The starting design is an antibody Fv, a heavy variable domain (VH) paired with a light one (VL). Its target is a STAS/SEC14 domain-containing protein from Alphaproteobacteria. Every structure and every effect on binding described here comes from computation; nothing was measured at the bench.

Target sequence: MNLRLQPVQVATGSDDQESQLVFHEGFLVAVLVRLSDEHGADIGKWFLEAGFGRVDDPNPPIFADLDEAQAWITSQLA
Starting design, VH and VL: VH: QVQLLESGAVLARPGTSVKISCKASGFLFFLAYIHWVKQRPGQGLEWIGGNRAISGITMYDPKFQGRVTITADTSTSTVFMELSSLRSEDTAVYYCARFRYGGFKYWGQGTLVTVSS VL: DIQMTQSPSSLSASVGDRVTITCKASQDIGNYLSWYQQKPEKAPKSLIYYADRLKDGVPSRFSGSGSGTDYTLTISSLQPEDFATYYCLQSWGSPFTFGGGTKVEIK

Folding the sequences together gives this model.
């Protein structure tokens, strides 16, 4: 399963603005944001800012890196 | 600067309905989870439910399902909570709050709903 | 539903005291626990996310700890402005559930 990532800036209301739009088969399935220095041990990790459809999660996870994020998103779409 | 501004206090009679609002600013509303929390006078906090505007998916505590409807208007960046068949135990302050990164970081000022005959 | 048992329900302490408040969950909540402070007639304020992540701007005398089912909020040296009611919240599963609250009174 192939995901396409597109860098953007997202207005989260915080310093967490560096983001990736995640597409599957032309559909937007997730928005990932990189956690800023206000997050202590989570600095530089990726947060599921939004998931759509099967990727939506009321308890959004934190990912160590984009590879982990993509693997998780793929598992939700399967 | 993130703000959640709630509608004004409401005085209502038993058996009627109330709809209160929470206007959001300072962030991209479409992606946010906005939840509602109840607090009866002198009592603790109780989660009601939450909504993400873009998906239209709403979660409710089963205790409120059937009497509460949470909706959103993306054109005005506003979340609504409607509570029907009002009873005296519905007298409470109702907060809206934004859920992100493991908690409710931002809260509205609260809306007092008073139910009396 | 995940039940949150918060204790004590109230306490009195002097300025400078170490205060400890606990929350027990009915199941493992994976550190999806947050702490809130509420003063009379005010909206709650968040203190801690993910069990031990202090919110930016919260005084360092506040700390969170715990894992699994057992979580603790500690105020290392109580100040007059810390008079408030404190709540935990689990966000591991729907419905989200608050602890019953701890009212902290200053002698």
């Amino acid at each position: 399963m192939n995901l396409r990532l597109q860098p953007v800036q997202v207005a989260t209301g915080s310093d967490d603005q560096e983001s990736q739009l995640v597409f599957h088969e032309g559909f937007l399935v997730a928005v990932l944001v990189r956690l800023s220095d206000e997050h202590g041990a989570d600095i530089g990790k990726w947060f599921l800012e939004a998931g759509f459809g099967r990727v939506d999660d009321p308890n959004p996870p934190i990912f160590a890196d984009l590879d982990e994020a993509q693997a998780w998103i793929t598992s939700q779409l399967a | 600067q993130v703000q959640l501004l709630e509608s004004g206090a409401v005085l209502a009679r038993p058996g009627t309905s109330v709809k209160i609002s929470c206007k959001a600013s300072g962030f991209l509303f479409f992606l946010a989870y906005i939840h509602w929390v109840k607090q009866r006078p002198g009592q603790g906090l109780e989660w009601i439910g939450g909504n993400r505007a873009i998906s239209g998916i709403t979660m409710y505590d089963p205790k409120f399902q059937g009497r509460v409807t949470i909706t959103a208007d993306t054109s005005t960046s506003t979340v609504f909570m409607e509570l029907s068949s009002l009873r005296s135990e519905d007298t409470a302050v109702y907060y809206c709050a934004r859920f992100r990164y493991g908690g409710f970081k931002y809260w509205g000022q609260g809306t007092l709903v008073t139910v009396s005959s | 539903d995940i039940q949150m048992t918060q204790s004590p329900s109230s306490l009195s302490a002097s300025v400078g005291d170490r205060v400890t408040i606990t929350c027990k969950a009915s199941q493992d909540i994976g550190n999806y626990l947050s702490w809130y402070q509420q003063k009379p007639e005010k909206a709650p304020k968040s203190l801690i996310y993910y069990a031990d992540r202090l919110k930016d701007g919260v005084p360092s005398r506040f700390s969170g700890s715990g894992s699994g089912t057992d979580y603790t909020l500690t105020i290392s040296s109580l100040q007059p402005e810390d008079f408030a009611t404190y709540y935990c919240l689990q966000s591991w599963g729907s419905p989200f559930t608050f602890g019953g609250g701890t009212k902290v009174e200053i002698k």

Residues are numbered straight along each chain, not by an antibody scheme.

In the model, the Fv covers strand residues Val31 to Phe52 and the loops beside them. VH does most of the work. Its Arg98 and Arg100 form salt bridges with target Glu49, and Arg100 also pairs with target Asp16. VH Tyr101 packs on target Leu35, His39 and Ile62, while VH Tyr33 reaches target Asp56, Asp57 and two prolines. VL adds Arg53, paired with target Asp42, and Tyr32, resting on target Asn59.

## Round 1

Q: How does the modelled interface respond to four edits: VH Tyr33His in CDR-H1, VH Tyr101Trp in CDR-H3, VL Tyr32Gln in CDR-L1 and VL Arg53His in CDR-L2?

A: It deteriorates badly, so the starting design remains the current lead. Tyr33 hydrogen-bonds to target Asp56 and the backbone of Asp57 and packs on Pro58 and Pro60; His33 keeps only Pro60. Trp101 spreads over more residues but loses the hydrogen bond to Asp42. Gln32 merely grazes Asn59 and Pro60, and His53 replaces a salt bridge to Asp42 with hydrogen bonds. The lost polar contacts at VH 33 may contribute, though four edits arrive together.

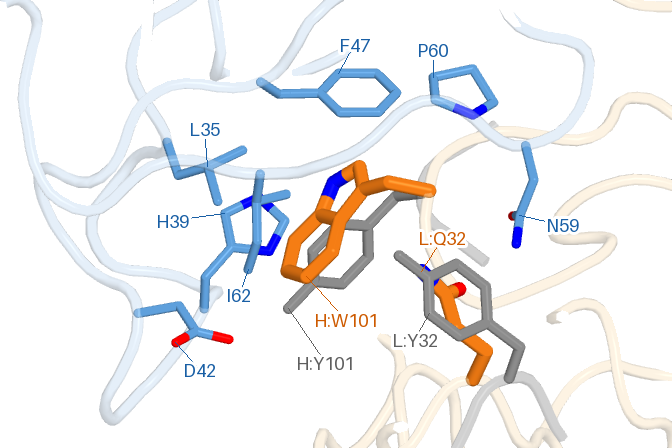
Close-up of VH Tyr101Trp and VL Tyr32Gln, with the old side chain gray, the new one orange and target residues, including Leu35, Phe47 and Asn59, blue. These views use one predicted model apiece and draw its polar contacts as dashes; the text goes by what most predictions agree on, which may be fewer bonds.

## Round 2

Q: What is the effect of VH Arg98Tyr in CDR-H3, VL Arg53Leu in CDR-L2 and VL Trp92Ala in CDR-L3?

A: This version ranks far lower, and the current lead stands. Arg98 bonds to the backbone of target Thr12 and pairs with Glu49, whereas Tyr98 only brushes both. Leu53 likewise gives up the salt bridge to Asp42. Position 92 has slight contact with Asn59 either way. Two positive charges facing acidic residues are gone, a likely but unisolated reason.

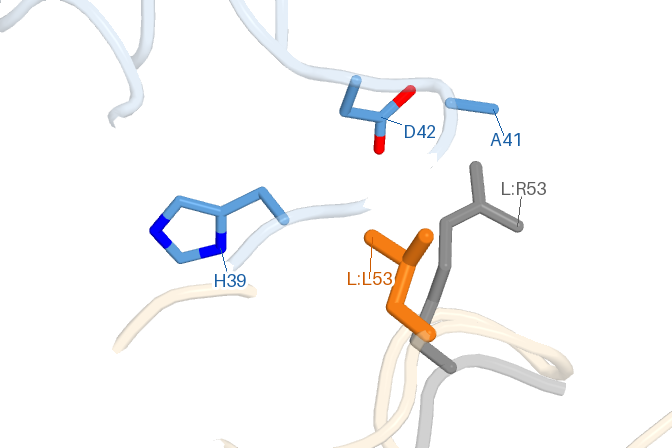
Close-up of VL Arg53Leu with target His39, Ala41 and Asp42.

## Round 3

Q: Does the design rank higher or lower with VH Phe27His in CDR-H1, VH Lys105Asp in CDR-H3 and VL Tyr32Trp in CDR-L1?

A: Far lower; the current lead is unchanged. The model cannot place this version reliably, so its new contacts are unreadable. Beforehand, Phe27 lightly touches target Ala11, Thr12 and Gly13, Lys105 pairs with Glu38, and Tyr32 packs on Asn59. Asp105 would set a negative charge near Glu38, which probably does not help.

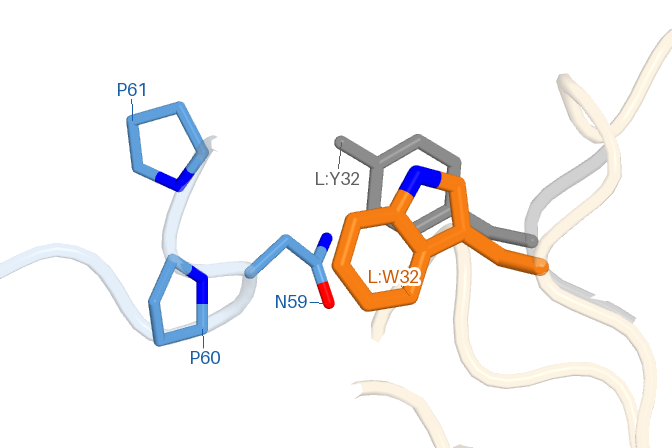
Close-up of VL Tyr32Trp with target Asn59, Pro60 and Pro61.

## Round 4

Q: What do VH Phe27Leu and Leu31Ile in CDR-H1, VH Tyr101Leu in CDR-H3 and VL Phe96Trp in CDR-L3 do together?

A: They outperform the starting design in silico, and all four carry forward as the current lead. Ile31 keeps target Ala50 and adds Thr12 and Glu49. Leu101 drops Tyr101's contacts with His39 and Asp42 but packs on Phe47 as well as Leu35 and Ile62. Positions 27 and 96 still make only light contact. Nearby, VH Arg52 exchanges its salt bridge with Asp56 for packing on Phe52. A nonpolar Leu101 plausibly suits its mostly nonpolar surroundings.

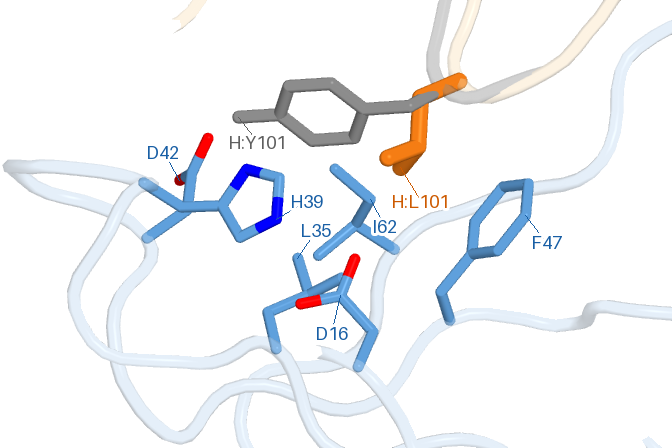
Close-up of VH Tyr101Leu with target residues including Leu35, Asp42, Phe47 and Ile62.

## Round 5

Q: Is the design more or less likely to bind, by the model, with VH Phe30Tyr and Tyr33Phe in CDR-H1 and VH Arg52Lys in CDR-H2?

A: Less likely, by a plain margin, so the current lead holds. Tyr30 loses Phe30's packing on target Phe52. Phe33 packs on Pro58 but loses the hydrogen bond to Asp56, as expected without tyrosine's hydroxyl. Lys52 leaves Phe52, yet gains a salt bridge with Asp56 and a bond to the backbone of Asp57. Those gains do not rescue the set.

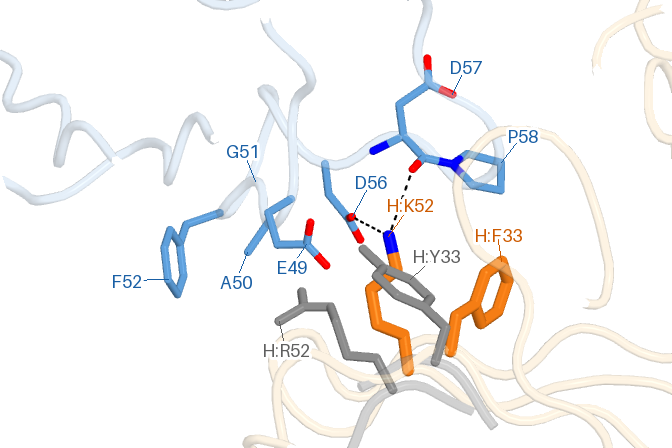
Close-up of VH Arg52Lys and Tyr33Phe with target residues including Ala50, Phe52, Asp56 and Pro58.

## Round 6

Q: How does the current lead take VH Ile31Lys in CDR-H1, VH Leu101Val in CDR-H3 and VL Tyr32Leu in CDR-L1?

A: The trio is predicted to be very harmful and is dropped. The whole pose shifts. Lys31 has no steady contact where Ile31 packs on target Thr12, Glu49 and Ala50. Val101 exchanges Ile62 for His39, while Leu32 still packs on Asn59. VH Leu28 loses its backbone pairing with Ala11, and Tyr33 lets go of Asp56. Lysine's charge may suit Ile31's packing role poorly, but the edits are not separated.

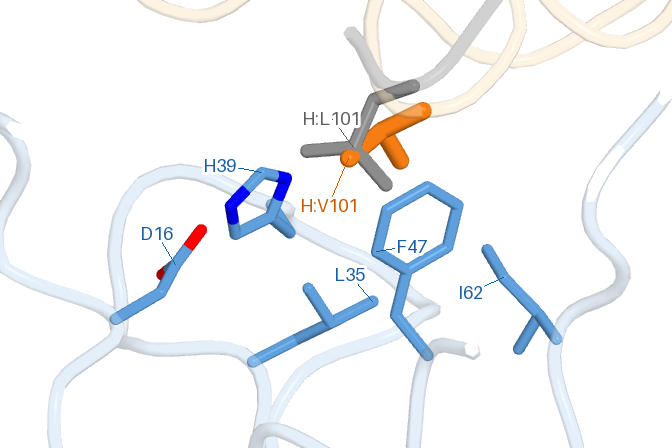
Close-up of VH Leu101Val with target residues including Leu35, His39, Phe47 and Ile62.

## Round 7

Q: What follows from VH Leu28Tyr and Tyr33Gly in CDR-H1 with VH Leu101Ile in CDR-H3?

A: The modelled interface deteriorates sharply, leaving the current lead in place. Leu28's packing and backbone hydrogen bond on target Ala11 shrink to a light touch by Tyr28. Gly33 has no side chain to replace Tyr33's hydrogen bond to Asp56, a probable part of the loss. Ile101 keeps Phe47 and Ile62 but not Leu35.

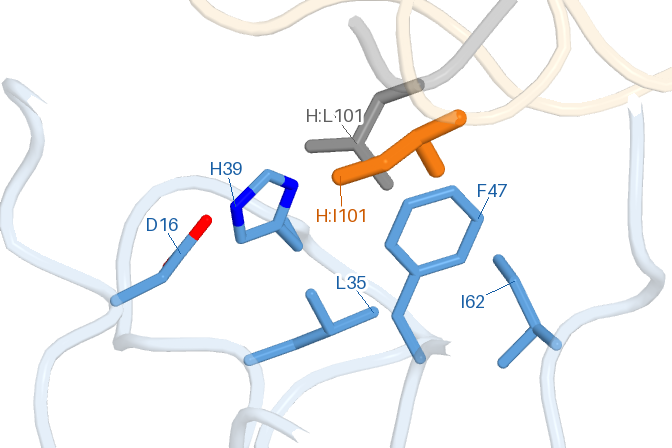
Close-up of VH Leu101Ile with target residues including Asp16, Leu35, Phe47 and Ile62.

## Round 8

Q: And VH Ile54Val in CDR-H2, VH Leu101Met in CDR-H3 and VL Tyr32Ser in CDR-L1?

A: These are predicted to be harmless: the ranking barely moves, and the current lead is kept. Met101 packs on target Leu35, His39 and Phe47, giving up Ile62. Ser32 hydrogen-bonds to Asn59 instead of packing on it. Position 54 touches nothing steadily before or after. Methionine, like leucine, is nonpolar and unbranched next to the backbone, which may be why it is tolerated.

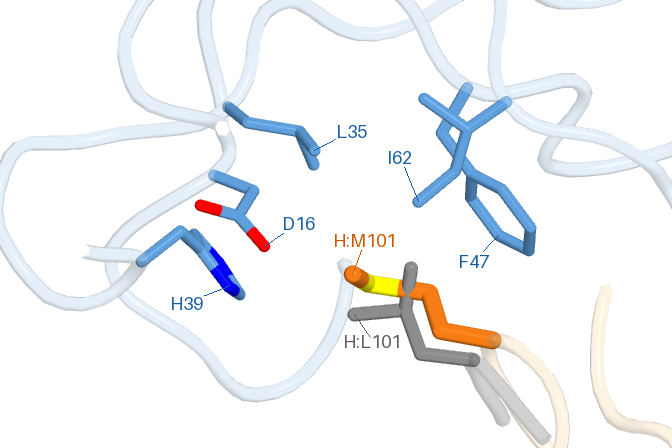
Close-up of VH Leu101Met with target residues including Leu35, His39, Phe47 and Ile62.

## Round 9

Q: Where does the design rank with VH Arg100Ser and Leu101Ile in CDR-H3, VL Tyr32Glu in CDR-L1 and VL Ser91Leu in CDR-L3?

A: Much lower, so none of the four is kept. Arg100 pairs with target Asp16 and Glu49 and packs on Phe47; Ser100 only brushes Phe47. Ile101 retains all of Leu101's contacts. Glu32 hydrogen-bonds to Asn59, as does the backbone of Leu91. Uncharged serine cannot replace arginine's salt bridges, the likeliest reading of the drop.

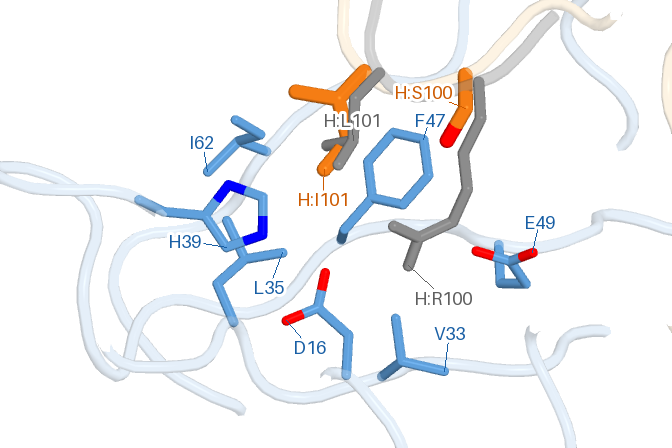
Close-up of VH Leu101Ile and Arg100Ser with target residues including Asp16, Leu35, Phe47 and Glu49.

## Round 10

Q: What happens with VH Leu27Phe in CDR-H1, which restores the starting residue, VH Gly102Ser in CDR-H3 and VL Ser91Ala in CDR-L3?

A: The modelled interface improves, and the three edits join the current lead. Phe27 packs on target Thr12, which Leu27 only grazes. Ser102 gains a hydrogen bond to Asn59 where Gly102 has no contact, and the backbone of Ala91 bonds to Asn59 too. VH Tyr33 now also packs on Ala50 and Pro60. The added contacts fit the gain, without showing which edit matters most.

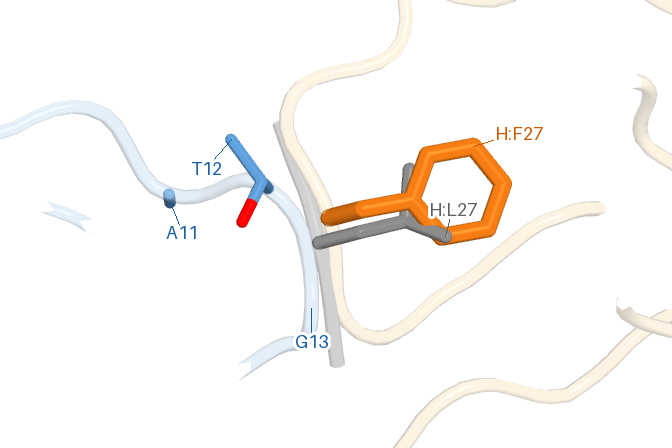
Close-up of VH Leu27Phe with target Ala11, Thr12 and Gly13.

## Round 11

Q: Do VH Phe27Trp and Ile31Val in CDR-H1, with VH Phe99Ile and Leu101Ile in CDR-H3, help or hurt?

A: They are predicted to hurt badly, and the current lead stays. Trp27 actually gains contacts, packing on target Val10, Ala11 and Thr12 and bonding to the backbone of Ala11. Val31 swaps Glu49 for Phe52. Ile99 only skims Asn59, where Phe99 packs, and Ile101 is left with Phe47 alone. Thinner contact from CDR-H3 may outweigh the gain at 27.

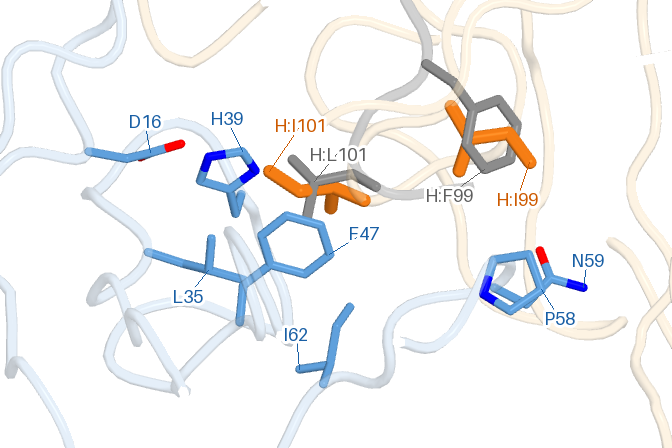
Close-up of VH Leu101Ile and Phe99Ile with target residues including Leu35, Phe47, Asn59 and Ile62.

## Round 12

Q: How do three VL edits fare: Gly30Ser and Tyr32Leu in CDR-L1, and Ser94Leu in CDR-L3?

A: They leave the prediction about level, and the current lead is retained. Ser30 touches nothing, as Gly30 did. Leu32 only grazes target Asn59, while Leu94 newly packs on Pro58. Across the interface, VH Arg52 regains its salt bridge with Asp56, but VH Phe30 leaves Phe52. Gains and losses appear to offset each other.

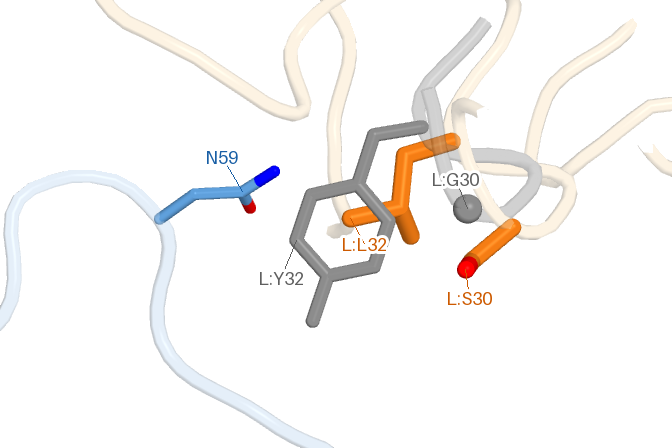
Close-up of VL Tyr32Leu and Gly30Ser with target Asn59.

## Round 13

Q: What is the result of VH Phe27Tyr and Leu28Asn in CDR-H1, VH Leu101Phe in CDR-H3 and VL Asp56Tyr in CDR-L2?

A: This set underperforms heavily in silico, and the current lead survives. No trustworthy pose emerges to show the new contacts. The old ones are Phe27 on target Thr12, Leu28's backbone pairing with Ala11, and Leu101 on Leu35, Phe47 and Ile62. VL Asp56 sits near Glu38, a like charge, so removing it might seem useful. The contacts cannot say which edit causes the fall.

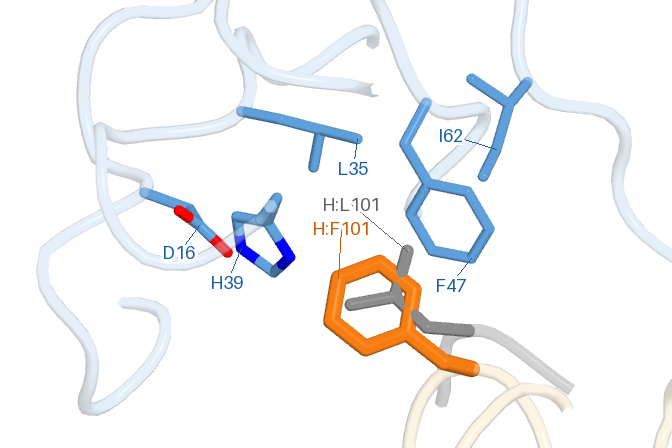
Close-up of VH Leu101Phe with target residues including Leu35, His39, Phe47 and Ile62.

## Round 14

Q: What changes with VH Arg52Asn in CDR-H2, VL Tyr32Leu in CDR-L1 and VL Trp92Tyr in CDR-L3?

A: The design ranks higher, and all three edits enter the current lead. Yet the contacts do not explain why. Arg52 bonds to the backbone of target Gly51 and packs on Phe52, while Asn52 touches nothing steadily. Leu32 only grazes Asn59, position 92 is free of contact both times, and VL Tyr50 loses a hydrogen bond to the backbone of Pro60.

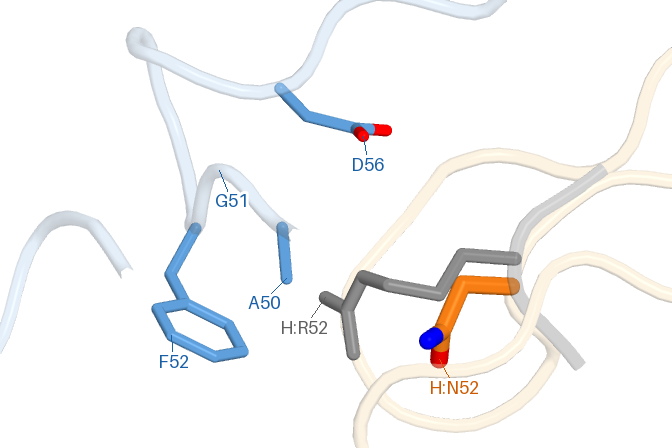
Close-up of VH Arg52Asn with target Ala50, Gly51, Phe52 and Asp56.

## Round 15

Q: Can the current lead absorb VH Tyr33Phe in CDR-H1, VH Ser55Asp in CDR-H2 and VH Arg100Ser in CDR-H3?

A: No; it becomes far less likely to bind, by the model, and the edits are discarded. The new pose is too uncertain to read. At stake are Tyr33's hydrogen bonds to target Asp56 and the backbone of Gly51, Ser55's packing on Phe52, and Arg100's salt bridges with Asp16 and Glu49. Losing arginine's charge is a reasonable suspect, as in round 9.

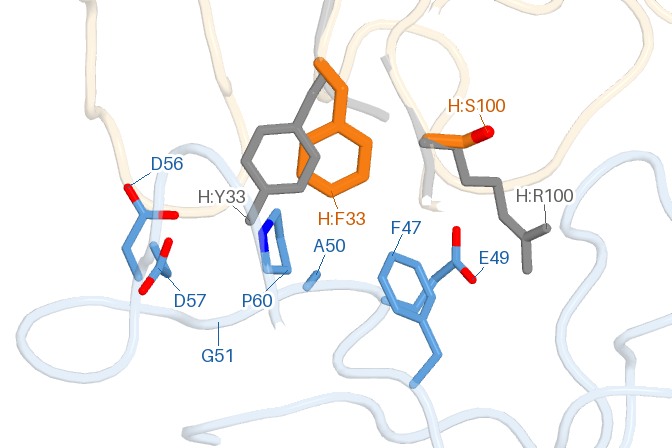
Close-up of VH Tyr33Phe and Arg100Ser, laid onto the earlier design's pose, with target residues including Phe47, Glu49, Asp56 and Pro60.

## Round 16

Q: What do VH Phe27Leu in CDR-H1, VH Phe99Ile in CDR-H3 and VL Leu32Phe in CDR-L1 bring?

A: A steep predicted decline, so the current lead does not change. Again the model settles on no dependable pose. Before the edits, Phe27 packs on target Thr12, Phe99 packs on Asn59, and Leu32 grazes Asn59. Leu27 sat in an earlier lead, so it is not ruled out by itself. Losing two aromatic rings in VH may matter here.

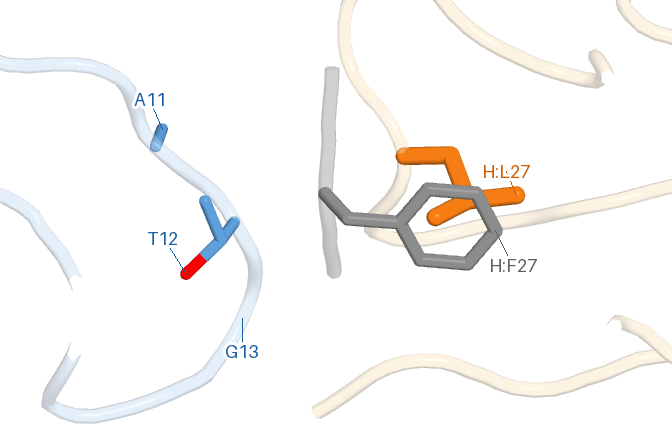
Close-up of VH Phe27Leu with target Ala11, Thr12 and Gly13.

## Round 17

Q: How does the design respond to VH Leu28Ile in CDR-H1, VH Phe99Asn and Arg100Lys in CDR-H3, and VL Trp96Phe in CDR-L3?

A: It ranks far lower, and the current lead is kept. The pose is once more unreliable. Leu28 had paired with target Ala11 through its backbone, Phe99 had packed on Asn59, Arg100 had bridged Asp16 and Glu49, and Trp96 had packed on Pro58. Lys100 keeps the positive charge, so charge alone does not secure the interface; the culprit stays unresolved.

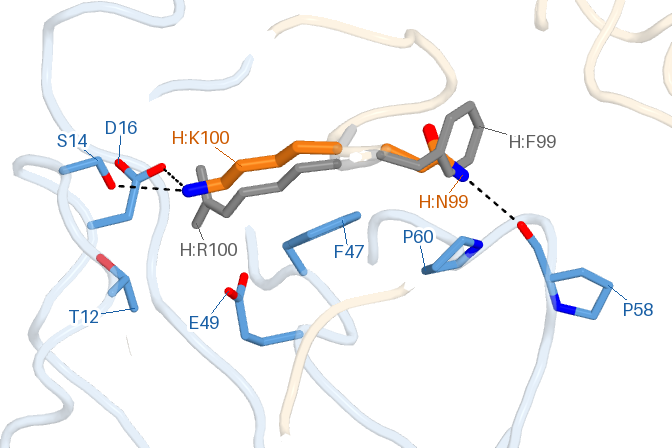
Close-up of VH Arg100Lys and Phe99Asn with target residues including Asp16, Phe47, Glu49 and Pro60.

## The best design

The lead set in round 14 is the overall best, and it ranks far above the starting design in the predictions. It differs at VH 31, 52, 101 and 102 and at VL 32, 91, 92 and 96.

Best design, VH and VL: VH: QVQLLESGAVLARPGTSVKISCKASGFLFFIAYIHWVKQRPGQGLEWIGGNNAISGITMYDPKFQGRVTITADTSTSTVFMELSSLRSEDTAVYYCARFRLSGFKYWGQGTLVTVSS VL: DIQMTQSPSSLSASVGDRVTITCKASQDIGNLLSWYQQKPEKAPKSLIYYADRLKDGVPSRFSGSGSGTDYTLTISSLQPEDFATYYCLQAYGSPWTFGGGTKVEIK

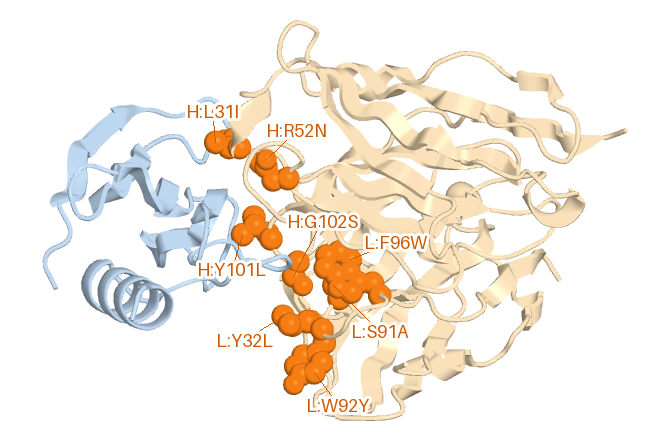
The whole final complex, with the target pale blue, the binder pale orange and the side chains that differ from the start as orange spheres.

## What this target wants from a binder

The predictions favor positive charge facing the target's acidic patch. VH Arg100 meets Asp16 and Glu49, and VH Arg98 meets Glu49; every set that replaces either one falls far, including the set with Lys100. VL Arg53 opposite Asp42 looks worth keeping for the same reason.

Beside the charges, the patch of Leu35, Phe47 and Ile62 favors a flexible nonpolar side chain at VH 101. Leucine is in the best design and methionine is tolerated. Sets with isoleucine, valine, phenylalanine or tryptophan there all fall, though always alongside other edits.

VH Tyr33 combines an aromatic ring with hydrogen bonding near Asp56 and Pro60, and no set with histidine, phenylalanine or glycine there holds up. Isoleucine at VH 31, leucine at 28 and phenylalanine at 99 are also best left alone on this evidence. At VH 27, phenylalanine is favored, and leucine has a mixed record.

VL 32 is more forgiving: serine and leucine each appear in a set that holds level, and leucine is in the best design. VH 52 does not need its arginine. What to avoid is removing the arginines, trimming Tyr33, or placing negative charge near Glu38. VL Asp56 already sits there, but the one set that replaces it fails, so that flaw remains open.